# Side-chain substitutions in an antibody Fv against a Capitella teleta globin

Target, a globin domain-containing protein from Capitella teleta: MVDLTEQQKTLIANGWAVIKKNLKQNGADAFILLFTMKPAYQDYFSTFKGMSMEEIALSGKMRAHGSMFMGALAGIIENLDDLECAAEILRSKVQSHEKRNIGRQHFHDLLYVVFPAFLAQKLGKDFTDEAGAAWMTAVGILMSVIDDELAKMEQLSVA

Starting antibody Fv: VH: EVQLQQFGAELVKPGASVKISCKASGYTLTYYSMDWVKQSHGKSLEWIGDILLPTGGTVYNQKFKGKATLTVDKSSSTAYMELRSLTSEDTAIYYCARIGFSYRPHWGQGTSVTVSS VL: DIVMTQSPSSLSVSAGEKVTMSCKSSQSLVLGEFLGNFLAWYQQKPGQPPKLLISGASDRQSGVPDRFTGSGSGTDFTLTISSVQAEDLAVYYCQNDLPGRPTFGAGTKLELK

Predicted structure:
């Protein structure tokens, strides 16, 4: 898989600096986008089942969930200079989500579909073509780690 | 610099199929979606669907299911749209575009498809 | 699908006049309190692909003259050209910019008298 260049790491860090100024709300906004784009995914969260998007947007529970999501993402994004470390953080999240029947398609939709829309909205004019390419190269690296971990977990369950 | 290259014009007969291409260049298209848009002469823009270039995953406007098929050749960064069972109502300019980044959209120049007996 | 309704269908004005055109969506284009409006305005000149003028209902793209102003929120949006110039002759489209399901209005054609 392609490694990130130093310029790409800098573009990602610059965008992340904007996002981390309000991690709670940015995490909540990412999930509001997820549920808007993929309504069925709301059913994976018993605390949000049956709630309207307006109720969810005002919910302290959504802000808490968004904060935890962004904390995990921070651990990955802030370790892009040590991809082995970032990969192990991500593998741990893949393992913990398997028990909830969250698999390849769910990670795919979050990272390839929802996250770029979130970045474009939050970064606005700063989401240049070059910045977008950097972020999406990182997403591709993350998806390859997710795919590898899911394949390993499938082999172990057969045994 | 992002560029979406589309080619010229296609003259086809009713009932036939046509496959048009959109070659993406530039560093932003490796991991993005590609949208396809129809515009009949003097009329508005209709979104046909999109394809996610890394995986080939597609979403279609229900109106175009069965009419359009979107594919991608990831190694050449080329997206394709096949239109089948052509009628005069399919005569239009067909654009490929990147709309998923609302602050940085890119549009191809369009491929004119004319369906004539 | 979110229906985008534009009015009027055409405008004929003299150079230097102020022009206002309307776009209404069948559903709100604001997600929550903090994601903003998912509404774009495009300009299309004959023989050319559409060109993005405004995103987020009011955010002018680089290189777009100050005479173009987008406003509105939720379901009602307006594009204003404060002093029409000859190069502004085009069809203007609003677009629902929500991810994964864009729809376009029928357009407003701007002509000079």
């Amino acid at each position: 898989m392609v490694d990130l260049t130093e310029q790409q790491k800098t573009l990602i860090a610059n965008g992340w600096a904007v996002i981390k100024k309000n991690l709670k709300q940015n995490g909540a906004d990412a999930f509001i986008l997820l549920f808007t784009m993929k309504p069925a995914y709301q059913d994976y969260f018993s605390t949000f089942k049956g709630m309207s998007m307006e109720e969810i947007a005002l919910s302290g529970k959504m802000r808490a969930h968004g904060s935890m999501f962004m904390g995990a993402l921070a651990g990955i994004i802030e370790n892009l200079d040590d991809l082995e470390c970032a990969a192990e953080i991500l593998r741990s999240k893949v393992q913990s989500h398997e028990k909830r029947n969250i698999g390849r398609q769910h990670f795919h939709d979050l990272l390839y579909v929802v996250f770029p829309a979130f970045l474009a909205q939050k970064l606005g004019k700063d989401f240049t073509d070059e910045a977008g390419a950097a972020w999406m190269t990182a997403v591709g690296i993350l998806m390859s780690v997710i795919d590898d971990e899911l394949a390993k977990m499938e082999q172990l369950s057969v045994a | 610099e992002v560029q979406l290259q589309q080619f010229g014009a296609e003259l086809v007969k009713p009932g036939a199929s046509v496959k048009i291409s959109c070659k993406a260049s530039g560093y932003t298209l490796t991991y993005y979606s590609m949208d396809w848009v129809k515009q009949s002469h003097g009329k508005s823009l209709e979104w046909i669907g999109d394809i996610l270039l890394p995986t080939g995953g597609t979403v279609y406007n229900q109106k175009f299911k069965g009419k359009a098929t979107l594919t991608v050749d990831k190694s050449s960064s080329t997206a394709y749209m096949e239109l089948r069972s052509l009628t005069s109502e399919d005569t239009a300019i067909y654009y490929c575009a990147r709309i998923g980044f609302s602050y940085r959209p890119h549009w191809g120049q369009g491929t004119s498809v004319t369906v004539s007996s | 699908d979110i229906v985008m309704t534009q009015s009027p269908s055409s405008l004929s004005v003299s150079a230097g006049e102020k022009v206002t055109m309307s776009c209404k969506s069948s559903q709100s284009l604001v997600l929550g309190e903090f994601l903003g409006n998912f509404l774009a305005w495009y300009q299309q000149k004959p023989g050319q692909p559409p060109k993005l003028l405004i995103s987020g209902a009011s955010d002018r793209q680089s290189g777009v003259p100050d005479r173009f102003t987008g406003s509105g929120s939720g379901t009602d949006f307006t594009l204003t050209i404060s002093s029409v110039q000859a190069e502004d002759l085009a069809v203007y489209y609003c677009q629902n910019d929500l991810p994964g399901r864009p729809t376009f209005g029928a357009g407003t054609k701007l002509e000079l008298k």

The site was mostly helical. In the starting model, the heavy chain (HC) lay against target H108, Y112 and parts of the stretch from P116 to T137. The light chain (LC) covered target residues between Q25 and M37, along with A117, Q121 and K125. Binder residues carry an HC or LC prefix, and numbering is sequential along each chain rather than by an antibody convention.

All structures and binding outcomes were computed predictions, and none was measured in an experiment. Each step made one or two substitutions in the incumbent, the best design up to that point, and was compared with it.

## CDR-L1 and CDR-H1

Step 1 made LC F34S in CDR-L1, where the phenylalanine had rested against target Q25. The substitution was expected to help binding, and the variant became the incumbent. The serine formed a hydrogen bond with target D29, which suggested that a small hydroxyl donor suited this polar, acidic patch better than an aromatic ring.

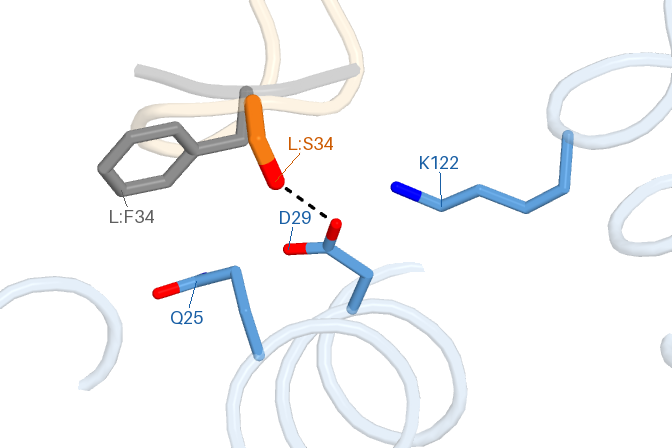
LC F34S is shown near target Q25, D29 and K122, with the old side chain in gray, the new one in orange and target residues in blue. In every panel, a dashed line is a polar contact in that particular model; only those that persist from model to model count as bonds in the text.

Step 2 made LC L35S at the next position. The leucine had contacted target D29 and Q121, and its backbone had hydrogen-bonded to Q121. This change was expected to hurt binding severely and was discarded. The variant could not be placed reliably on the target, so its contacts were unknown. One plausible reading was that the loop needed nonpolar bulk here to seat itself.

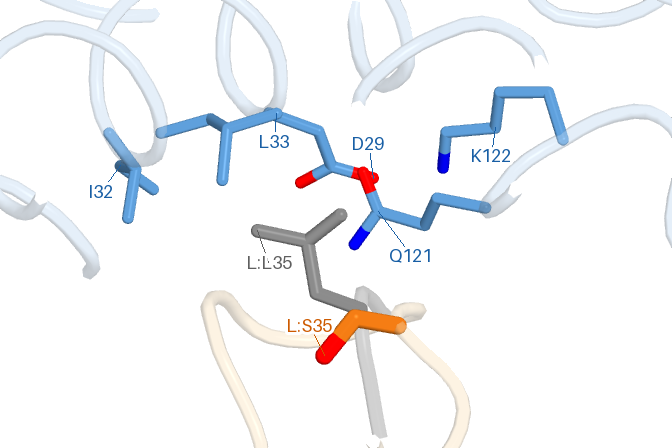
LC L35S is shown with target D29, I32, L33, Q121 and K122.

In step 3, HC Y31F removed the hydroxyl from a CDR-H1 tyrosine that lay against target M136 and T137. Predicted binding was about the same, and the incumbent stayed. The phenylalanine kept both contacts, although HC L52 lost touch with target Y112. The hydroxyl appeared to contribute little.

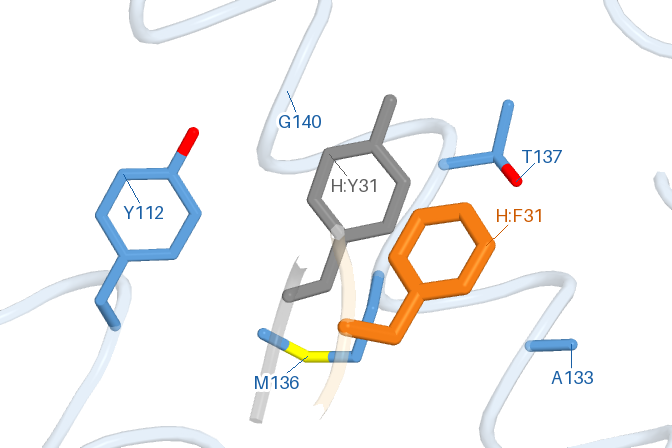
HC Y31F is shown with target Y112, A133, M136 and T137.

Step 4 combined HC Y32F with LC L35M. The tyrosine had hydrogen-bonded to the backbone of target G132 and A133 and touched M136, while the leucine had met target D29 and Q121. The pair was expected neither to help nor to hurt and was not retained. HC F32 lost the hydrogen bonds but lay against target G132 and M136. LC M35 kept the leucine's contacts, including the backbone bond, and added target I32 and L33. Methionine seemed a workable nonpolar replacement, though opposing effects of the two substitutions could have cancelled.

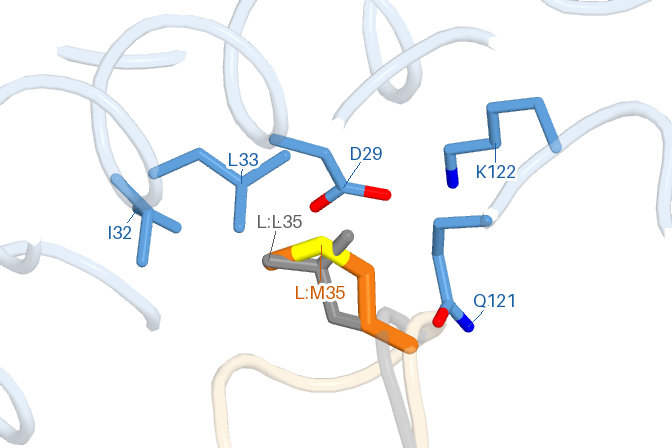
LC L35M is shown with target D29, I32, L33 and Q121.

## The heavy-chain face

Step 5 changed adjacent CDR-H3 residues through HC Y103F and HC R104T. The tyrosine had touched target G124, and the arginine target T128. Together they were expected to hurt binding, so both were dropped. HC F103 contacted target G132 instead, HC T104 only grazed target D129, and HC Y27 lost its contact with that aspartate. Removing a positive charge near an acidic residue may have been costly, but neither substitution was tested alone.

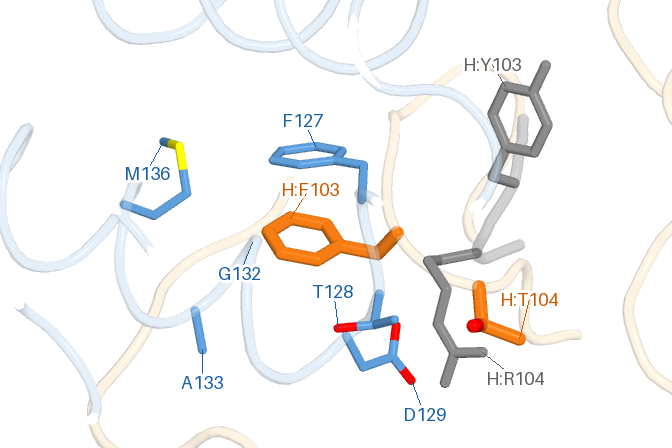
HC Y103F and HC R104T are shown near target T128, D129 and G132, with the old binder superimposed on the new pose.

Step 6 introduced HC L52I in CDR-H2, where the leucine had leaned on target Y112. The isoleucine was expected to help and was carried forward. It touched the same tyrosine, and elsewhere HC Y32 gained a contact with target G132. Branching closer to the backbone may have improved the fit against the aromatic ring or steadied the loop, although the local contacts did not reveal the difference.

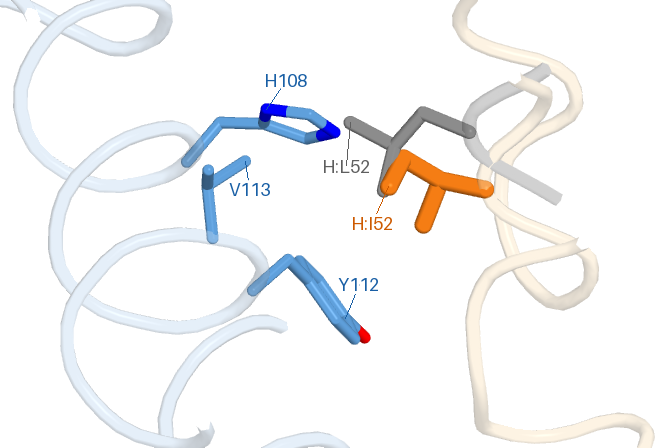
HC L52I is shown with target H108, Y112 and V113.

In step 7, HC G57S replaced a CDR-H2 glycine that had made no consistent contact with the target. This variant became the incumbent, since the serine was expected to help binding. It made only glancing contact with target H108, too little to explain the gain. Serine allows fewer backbone conformations than glycine, so a less flexible loop was one possibility.

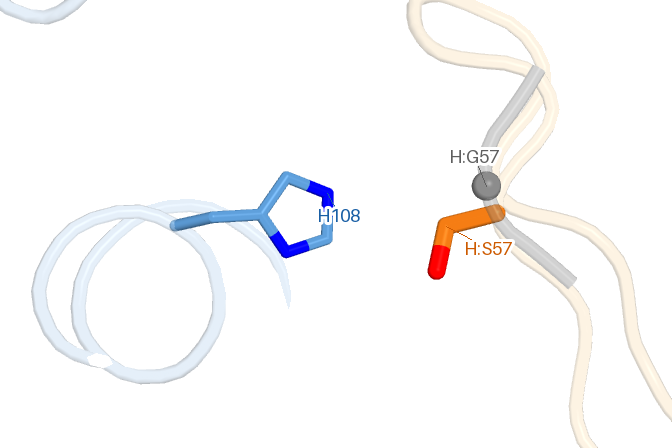
HC G57S is shown beside target H108.

Step 8, HC F101W, enlarged a CDR-H3 ring that had sat against target P116. No appreciable change in binding was expected, and the phenylalanine was kept. The tryptophan merely brushed target A120, so its added surface apparently found no useful place to settle.

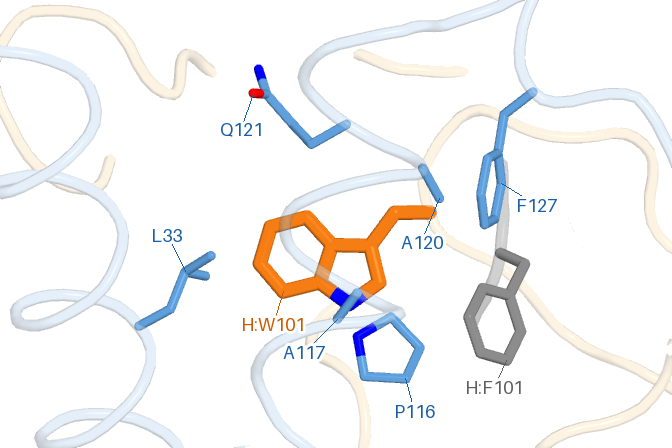
HC F101W is shown with target P116, A117, A120 and F127.

Step 9 made HC Y31S, removing a ring that in this incumbent contacted target A133, M136 and T137. The effect on binding was predicted to be neutral, and the incumbent was unchanged. The serine had no persistent contact with the target. Taken with HC Y31F, this implied that the position could touch the target without supplying much of the predicted affinity.

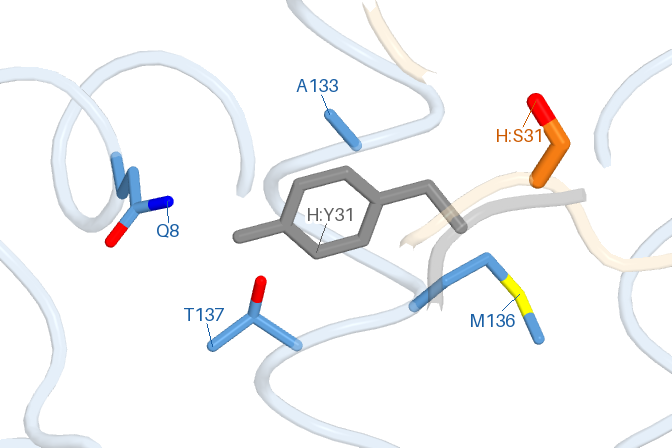
HC Y31S is shown with target A133, M136 and T137.

## Loops around the target's H108 to Q121 stretch and its flanks

Step 10 paired HC I52T with LC L35I. HC I52 had contacted target Y112, and LC L35 had lain against target D29, I32, L33 and Q121, with a backbone hydrogen bond to Q121. The combination was expected to hurt and was rejected. HC T52 touched target H108 in place of Y112, while LC I35 lost the target L33 contact and the backbone bond. HC F101 gained a contact with target A117. Either a smaller, more polar residue beside the target tyrosine or altered branching in CDR-L1 could have been responsible.

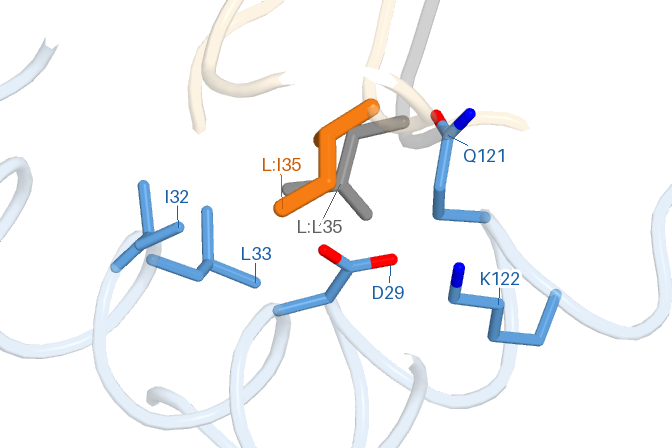
LC L35I is shown with target D29, I32, L33 and Q121.

In step 11, HC F101L exchanged the ring next to target P116 for an aliphatic side chain. Binding was expected to stay much as it was, and the substitution was not adopted. The leucine contacted target P116 and A117. Because phenylalanine, tryptophan and leucine fared alike, this nonpolar patch seemed to accept several hydrophobic shapes.

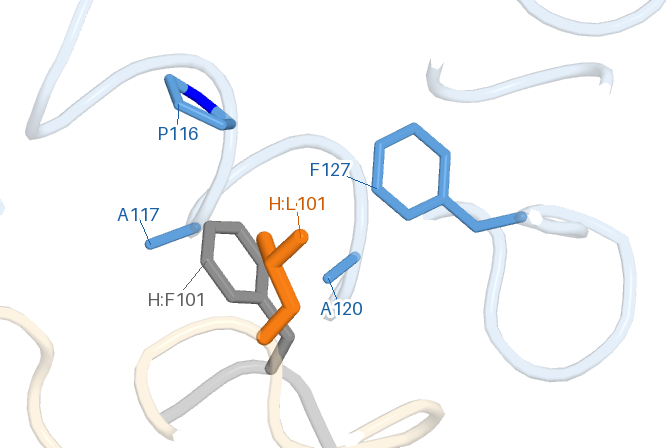
HC F101L is shown with target P116, A117, A120 and F127.

Step 12 made LC G100S in CDR-L3, where the glycine had only skimmed target M37. It was expected to make no real difference and was set aside. The serine's contact with M37 was equally marginal. In CDR-L1, LC E33 reached target Q25, the backbones of LC E33 and LC S34 bonded to target D29, and LC L35 lost its packing with target Q121. HC Y103 also parted from target F127. These scattered gains and losses may have balanced out.

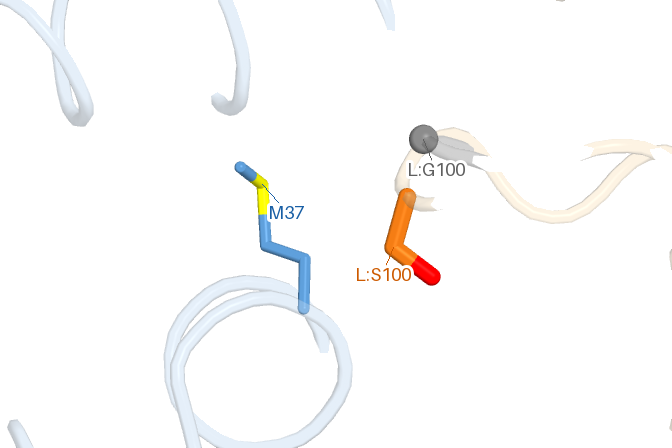
LC G100S is shown beside target M37.

Step 13 tested HC Y103R, at a tyrosine that by then rested on target A120 and F127. The arginine was expected neither to help nor to hurt, so the tyrosine remained. HC R103 made only light contact with target A120 and Q121. The ring therefore seemed dispensable, which pointed tentatively to the loss of HC R104 as the liability in step 5.

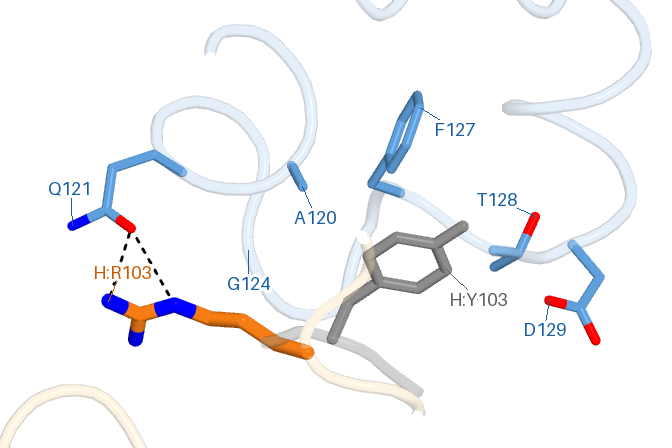
HC Y103R is shown with target A120, Q121, G124 and F127.

Step 14 introduced HC P54L at a CDR-H2 proline that lay against target Y112. The leucine was expected to hurt binding and was not kept. It still touched Y112, so the contacts did not account for the decline. Proline's constrained backbone may have held the loop in a shape suited to this surface.

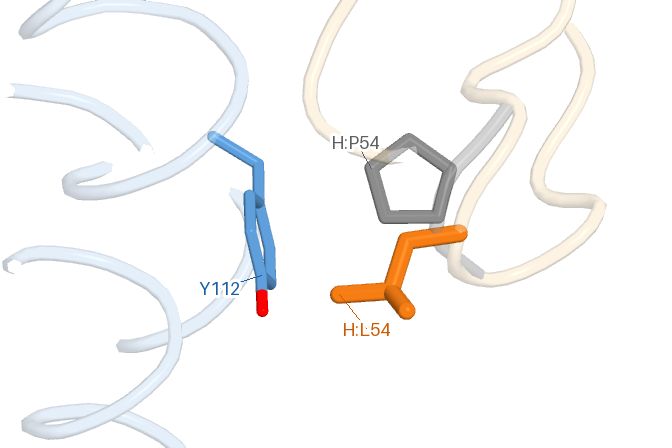
HC P54L is shown beside target Y112.

Step 15 combined HC Y32F with LC G100Q. In this incumbent the tyrosine had no stable target contact, and the glycine just grazed target M37. The pair was expected to help, and both entered the incumbent. HC F32 lay against target G132 and A133, while LC Q100 hydrogen-bonded to target K38 and contacted V113. HC F101 also reached target V113, LC E33 gained contact with target Q25 and a backbone bond to D29, and LC L35 lost its packing with target Q121. Glutamine's length plausibly bridged a gap that serine could not, and the ring may have suited the small target residues beside it, but the gain could not be assigned to either substitution.

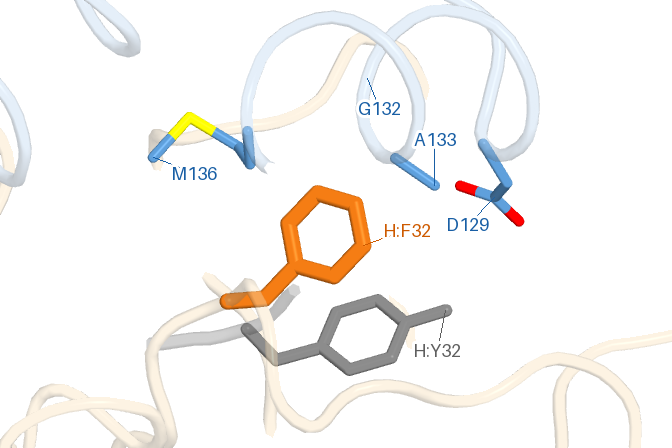
HC Y32F is shown with target D129, G132, A133 and M136.

## The whole interface

The best design overall came from step 15: VH: EVQLQQFGAELVKPGASVKISCKASGYTLTYFSMDWVKQSHGKSLEWIGDIILPTGSTVYNQKFKGKATLTVDKSSSTAYMELRSLTSEDTAIYYCARIGFSYRPHWGQGTSVTVSS VL: DIVMTQSPSSLSVSAGEKVTMSCKSSQSLVLGESLGNFLAWYQQKPGQPPKLLISGASDRQSGVPDRFTGSGSGTDFTLTISSVQAEDLAVYYCQNDLPQRPTFGAGTKLELK

It carried HC Y32F, HC L52I, HC G57S, LC F34S and LC G100Q. Together these were expected to help binding greatly relative to the starting Fv, and the interface was predicted with confidence.

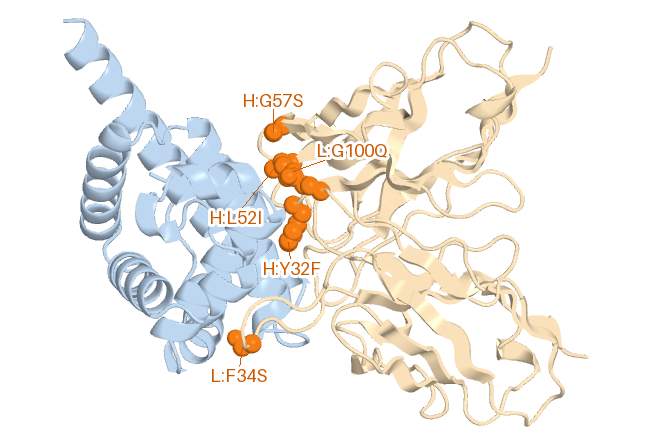
The final complex is shown with the target in pale blue, the binder in pale orange and the side chains that differ from the start as orange spheres.

On the light chain, the predictions favored a small hydrogen-bonding residue at LC 34, where serine ultimately engaged target D29 and K122. Beside it they favored a sizeable nonpolar residue at LC 35, either leucine or possibly methionine. A long polar side chain at LC 100, reaching target K38, was favored in combination with phenylalanine at HC 32.

On the heavy chain, they favored isoleucine at HC 52 and proline at HC 54 against target Y112, with serine at HC 57. HC T55 hydrogen-bonded to target H108, while target D129 formed salt bridges with HC R98 and HC R104 and a hydrogen bond with HC H106, although none of these binder residues was varied alone. HC 31, HC 101 and HC 103 tolerated the single substitutions tried, without predicted benefit.

The predictions argued most strongly against serine at LC 35. They also disfavored leucine at HC 54, HC I52T together with LC L35I, and HC Y103F together with HC R104T, a pair that removed positive charge beside target D129.